Student: How does a small helical binder grip a surface where greasy side chains lie among charged ones and exposed backbone? The target is methylated-DNA--protein-cysteine methyltransferase, a DNA repair protein from Actinomycetes.

Its sequence is: MSHLLERPEPSDPARPGRTVRHAVFGSPVGDLTAIGGADGLRALYFDAHKRRPTGATFGERDDDAFEEVRVQVGEYFAGTRRAFDLELAPVGDGFQTKVWALLAQIPYGETRSYGDLALALGDRNLARAVGSANGQNPLSIVVPCHRVIGADGSLTGYAGGIERKQFLLALEESDETRAGRLF

The starting 70-residue minibinder is: SIEYTEEMIEEFFSSEDTGAMKSYLLFNATLPLELFKRFRIAIGNYLSGKISEEEFKEKMREIFKEANQQ

This is the structural model for those sequences.
């Protein structure tokens, strides 16, 4: 009887996922800092990222780590990748995790309002809380918080700054929309 | 029509915070679509280490030459 009710053991303390490393690599939006371990990518921060953790949470620098992240981010900026295939391990509370899961469902080249996400959570009055959780997303670009905008189309705020948000949205613009602007 | 110049390549590689982003947005707004797609591919190749900075600049010169001829 007791073995049928046992929960899986927590992660083994000796597992590599407890040790994090970081790498820094360039991009059109400035340097990006990837942080993670064996359990997956924990964070991807812009250089001037708001609410960026400080101190030893980055682990040792190992620029040879995270090659898969570098390659996929490069493909994204080339316009040849629209979805990421990475193991992700962000840390957050239950509400944050729900919001970040909704962010991950926003397709490349589309946007949602804060109210849209709040309604998807069952209560449009959650829009401010959704905005806060959106701004605390640790996985810039790969979890697409830049795709959430105001209901009027305004780019209210972004952890990496409004300029980076504009850039990412412009990068994801469809060929049809772009061609229409040239006329 | 716009003329694409070596100064624009220098601006893209400048150390200014927003230089690359501003240049990218300009090229997105003004280059013919096929040439802009080639520019984006060159970015990806550069970030992945497949081409050097100098090779990337040469790709930009090729793209600019074609754009200036249209």
């Amino acid at each position: 009887m007791s073995h049928l009710l046992e929960r899986p053991e927590p992660s083994d303390p000796a597992r590599p996922g407890r040790t994090v490393r970081h790498a820094v690599f360039g991009s059109p939006v400035g340097d990006l800092t990837a942080i993670g371990g064996a359990d997956g990518l924990r964070a991807l921060y812009f250089d001037a990222h708001k609410r960026r953790p400080t101190g030893a949470t980055f682990g040792e620098r190992d620029d040879d780590a995270f090659e898969e992240v570098r390659v996929q981010v490069g493909e994204y900026f080339a316009g040849t990748r629209r979805a990421f295939d990475l193991e992700l391990a962000p840390v957050g509370d239950g509400f944050q995790t729900k919001v970040w899961a909704l962010l991950a469902q926003i397709p490349y080249g589309e946007t949602r309002s804060y109210g849209d996400l709040a309604l998807a959570l069952g209560d449009r009055n959650l829009a401010r809380a959704v905005g806060s959780a959106n701004g605390q997303n640790p996985l810039s670009i790969v979890v697409p918080c830049h795709r959430v905008i105001g209901a009027d189309g305004s780019l209210t705020g972004y952890a990496g700054g409004i300029e980076r948000k504009q850039f990412l949205l412009a990068l994801e613009e469809s060929d049809e929309t772009r061609a229409g602007r040239l006329f | 029509s716009i003329e694409y110049t070596e100064e624009m390549i220098e601006e893209f590689f400048s150390s200014e915070d927003t230089g690359a982003m501003k240049s990218y947005l300009l090229f997105n707004a003004t280059l013919p679509l096929e040439l802009f797609k080639r520019f984006r591919i060159a970015i990806g190749n550069y970030l992945s280490g497949k081409i050097s900075e100098e090779e990337f600049k040469e790709k930009m010169r090729e793209i600019f030459k074609e754009a200036n001829q249209q």

Tutor: It has to cover nonpolar surface while finding partners for the polar groups it takes out of water. All structures and binding effects here are computed predictions, not experimental results. Each variant is compared with the parent, meaning the best design so far.

Student: What happens with F27L, in the binder's second helix?

Tutor: It ranks about the same, so the parent stays. Phe27 has a backbone hydrogen bond to the target's Arg178, while leucine only grazes that residue. That bond appears dispensable.

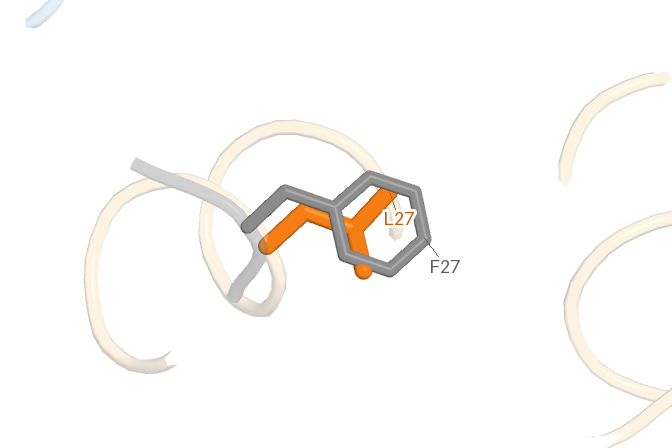
The F27L swap, with the old side chain gray and the new one orange; target residues, blue in close-ups, are too distant to appear here. Throughout, dashed lines are the polar contacts of just the one model drawn; the text counts only contacts that most of the models share.

Student: And L33S, in the third helix?

Tutor: Again the ranking hardly moves, and the swap is dropped. Leu33 rests against the target's Asp175 and Arg178, whereas serine has no lasting contact. The binder's Asn28 now leans on Arg178, which may compensate.

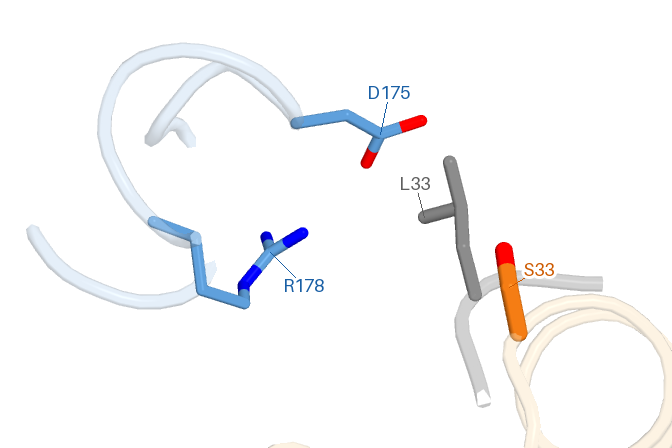
The L33S swap beside target residues Asp175 and Arg178.

Student: What about I41V, further along that helix?

Tutor: It ranks level with the parent, which stays. Ile41 only brushes the target's Ala78, so little is lost when the shorter valine falls out of reach.

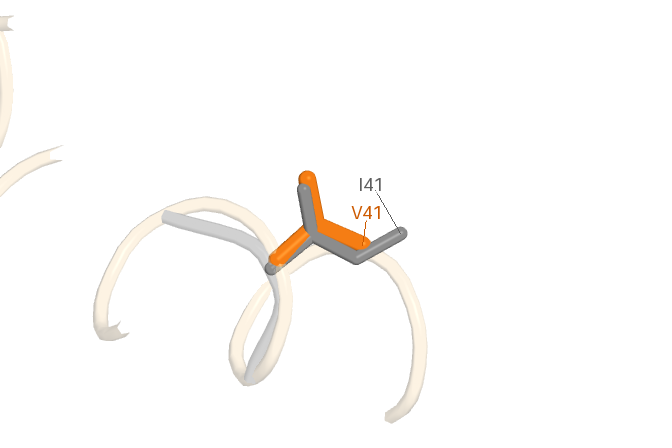
The I41V swap, with the old binder laid onto the new pose and no target residue near enough to draw.

Student: How does T30M fare, in the second helix?

Tutor: There is no real change, and threonine remains. Thr30 skims the target's Arg178 and Leu182, and methionine skims Arg178 and Phe183. Neither settles against the surface.

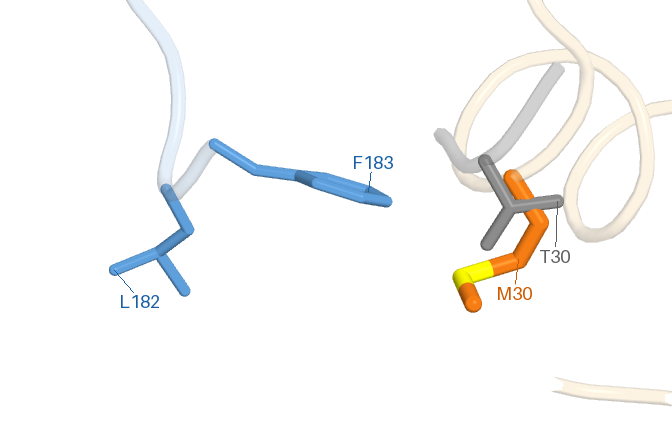
The T30M swap with target residues Leu182 and Phe183.

Student: Suppose Y24V in the second helix comes with R40Y in the third?

Tutor: That variant ranks far worse and is set aside. In the parent, Tyr24 lies against the target's Phe167, while Arg40 contacts Ala78 and hydrogen-bonds to the backbone of Leu171. The variant has no reliably predicted placement, so its contacts cannot be read. Valine may be too short, or tyrosine a poor substitute for arginine, but the pair cannot separate these causes.

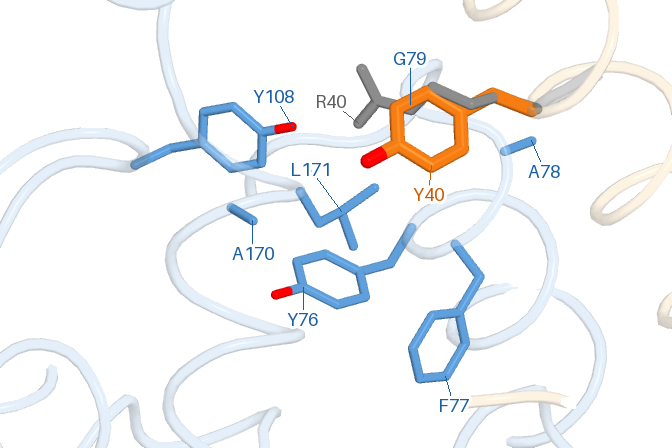
The R40Y swap among target residues including Phe77, Ala78, Tyr108 and Leu171.

Student: What about N28R with L47F, again one in each helix?

Tutor: Together they rank far better and give the new parent. Asn28 hydrogen-bonds only to the target's Arg178. Arginine keeps the backbone bond there, reaches the target backbone at Ala170 and Glu173, and forms a salt bridge with Glu173, though it nears the like charges of Arg178 and Arg181. Leu47 touches the target's Ser27, Gly74 and Phe77, whereas phenylalanine lies along Gly26, Ser27 and Pro28, a stretch that plausibly suits a flat ring.

Elsewhere, the binder's Arg40 replaces Lys37 in a salt bridge to the target's Asp175, and the binder's Leu33 and Phe36 leave Arg178. Neither swap can take the credit alone.

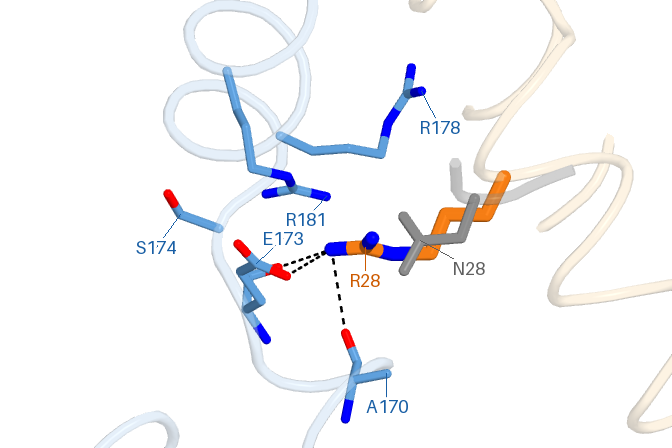
The N28R swap with target residues Ala170, Glu173, Arg178 and Arg181.

Student: On that parent, what does L25Y do in the second helix?

Tutor: It ranks better and is carried forward. Both side chains sit against the target's Phe167, but tyrosine also hydrogen-bonds to its backbone, so the gain may come from adding a polar anchor without losing packing. The binder's Lys50 also gains a salt bridge to the target's Glu75, while Arg40 loses its bridge to Asp175 and the binder's Met21 leaves Glu163.

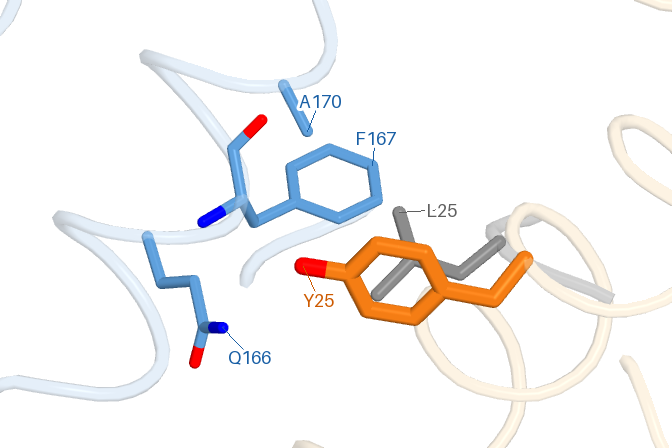
The L25Y swap with target residues Gln166, Phe167 and Ala170.

Student: And S48D, late in the third helix?

Tutor: Far worse, so serine stays. Ser48 fits against the target's Val71, while aspartate makes only glancing contact with Arg70, Val71 and Gly74. A carboxylate is probably costly to strip of water beside that nonpolar side chain. The binder's Lys50 also loses its salt bridge.

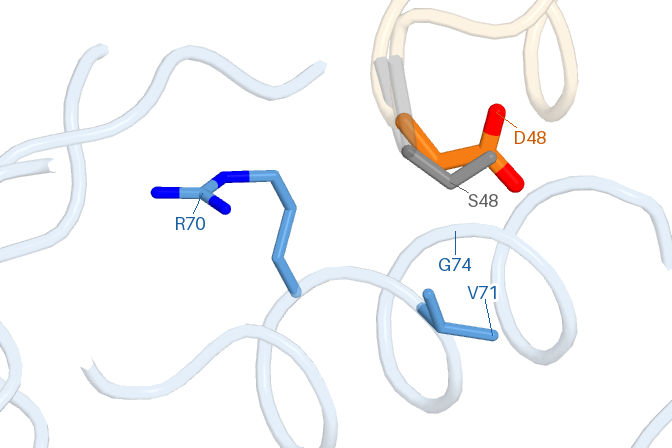
The S48D swap with target residues Arg70, Val71 and Gly74.

Student: Where does M21E, in the second helix, land?

Tutor: It ranks far worse than the parent and is discarded. Met21 nestles among the target's Val29, Arg164 and Phe167, and glutamate keeps only Phe167. It forms no salt bridge with Arg164, and the binder's Asp17 loses its own bridge to that residue. Despite the nearby positive charge, this spot seems to want a nonpolar chain.

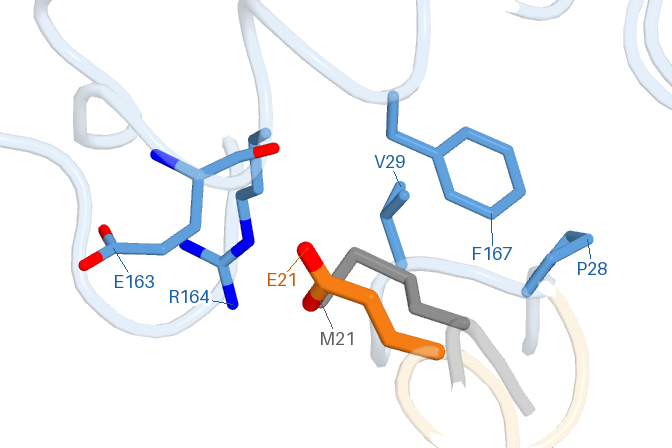
The M21E swap with target residues including Val29, Arg164 and Phe167.

Student: What about G44M, in the third helix?

Tutor: This ranks far worse too, and glycine remains. Gly44 lightly meets the target's Gly74 and Ala78, while methionine presses on Glu75 and Ala78. Meanwhile the binder's Arg28 and Lys50 lose their salt bridges, and its Ser48 leaves Val71. The added bulk probably props the two surfaces apart.

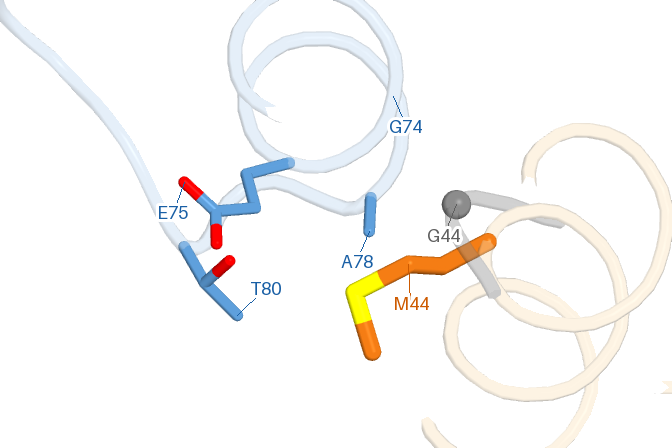
The G44M swap with target residues Gly74, Glu75, Ala78 and Thr80.

Student: And A20V, in the second helix?

Tutor: Valine ranks worse, so alanine is kept. Both touch the target's Pro28, and the contacts do not explain the drop. Valine's branching is generally less comfortable in a helix, which might contribute.

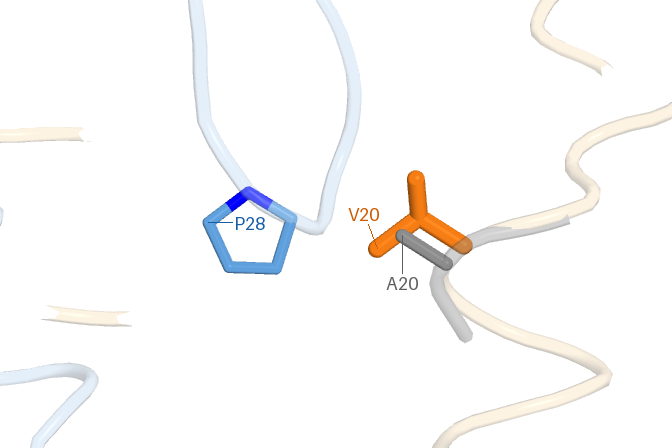
The A20V swap beside target residue Pro28.

Student: How do R40L and G44V do together, a helical turn apart?

Tutor: The pair ranks far worse, leaving the parent unchanged. Leucine keeps Arg40's contact with the target's Ala78, but its side chain cannot hydrogen-bond to the Leu171 backbone. Valine, like methionine before it, pushes against the target's Glu75 and Ala78, and the binder's Lys50 again loses its bridge. Either swap, or both, could be responsible.

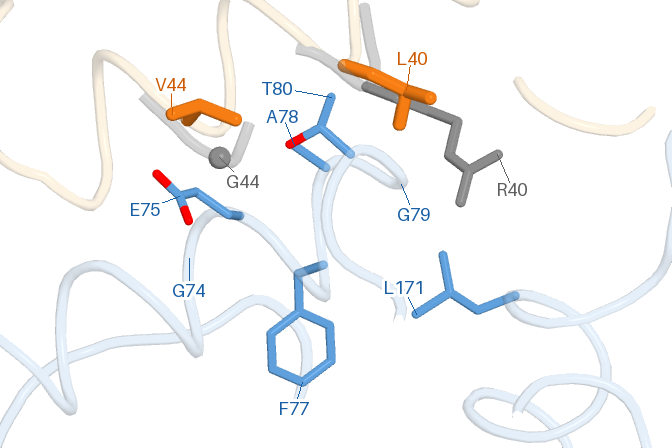
The R40L and G44V swaps with target residues including Glu75, Ala78 and Leu171.

Student: What does R28M do by itself?

Tutor: It ranks worse, and arginine stays. Methionine lies against the target's Ala170 and Arg178 but gives up the salt bridge with Glu173 and the backbone bond to Arg178. Arginine's polar contacts therefore seem worth having, even with positive charges close by.

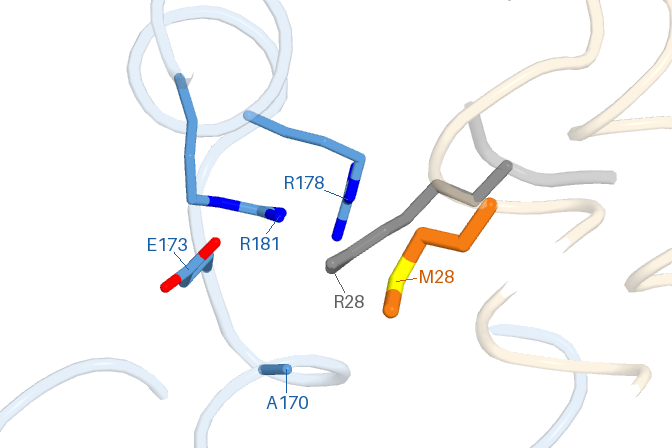
The R28M swap with target residues Ala170, Glu173, Arg178 and Arg181.

Student: And I43M, in the third helix?

Tutor: This variant ranks better and becomes the parent. Ile43 scarcely reaches the target's Pro28, whereas methionine settles against both Pro28 and Phe77. Its longer, flexible chain probably fills the nonpolar space between them. The binder's Arg40 also gains a hydrogen bond to the Phe77 backbone, although its Asp17 loses the bridge to Arg164.

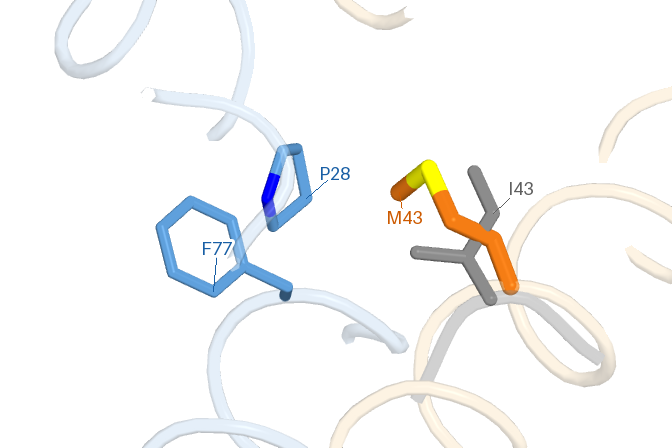
The I43M swap with target residues Pro28 and Phe77.

Student: What comes of R40K with S48T, in the same helix?

Tutor: They rank far worse, and neither is kept. In the parent, Arg40 hydrogen-bonds to the target's Tyr108 and the backbones of Phe77 and Leu171. Lysine still touches Ala78 and forms a salt bridge with Asp175, but that network disappears. Threonine keeps serine's contacts with the target's Val71 and Gly74, while the binder's Lys50 loses its bridge. The lost network is a plausible cause, though threonine's extra methyl cannot be excluded.

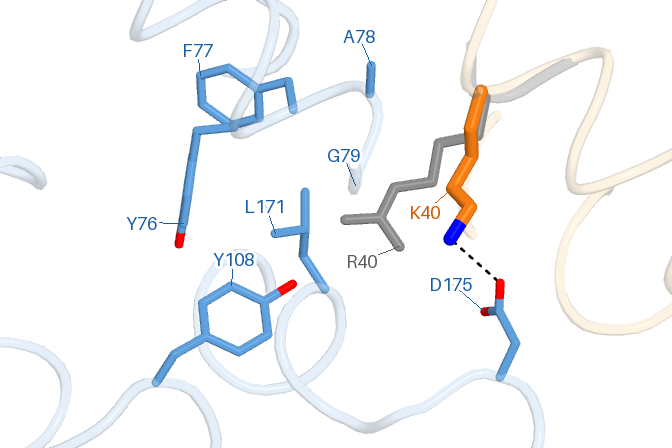
The R40K swap with target residues including Phe77, Tyr108, Leu171 and Asp175.

Student: Which design ranks best overall?

Tutor: The one carrying L25Y, N28R, I43M and L47F. It ranks far better than the start, and its interface is predicted with confidence.

Its sequence is: SIEYTEEMIEEFFSSEDTGAMKSYYLFRATLPLELFKRFRIAMGNYFSGKISEEEFKEKMREIFKEANQQ

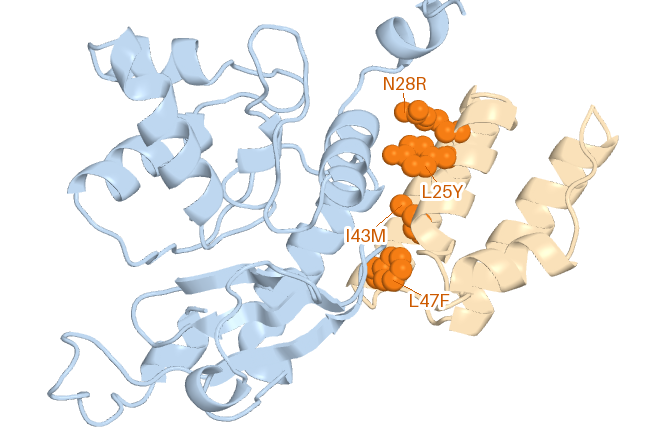
The final complex, with the target pale blue, the binder pale orange and side chains that differ from the start as orange spheres.

Student: So what does this target want from a binder?

Tutor: The predictions favor nonpolar packing on two patches. The binder's Met21, Tyr24 and Tyr25 gather around the target's Phe167, with Tyr25 adding a hydrogen bond, and the binder's Ala20, Met43 and Phe47 surround the target's Pro28. They also favor arginine at binder position 28, paired with the target's Glu173, and apparently at 40, bonded to target backbone. Arg40 and Phe47, however, are only judged in paired swaps.

Binder positions 27, 30, 33 and 41 tolerate the swaps tried, while 20, 44 and 48 do best with small residues. For predicted binding, avoid negative charge at 21 or 48 and added bulk at 20 or 44.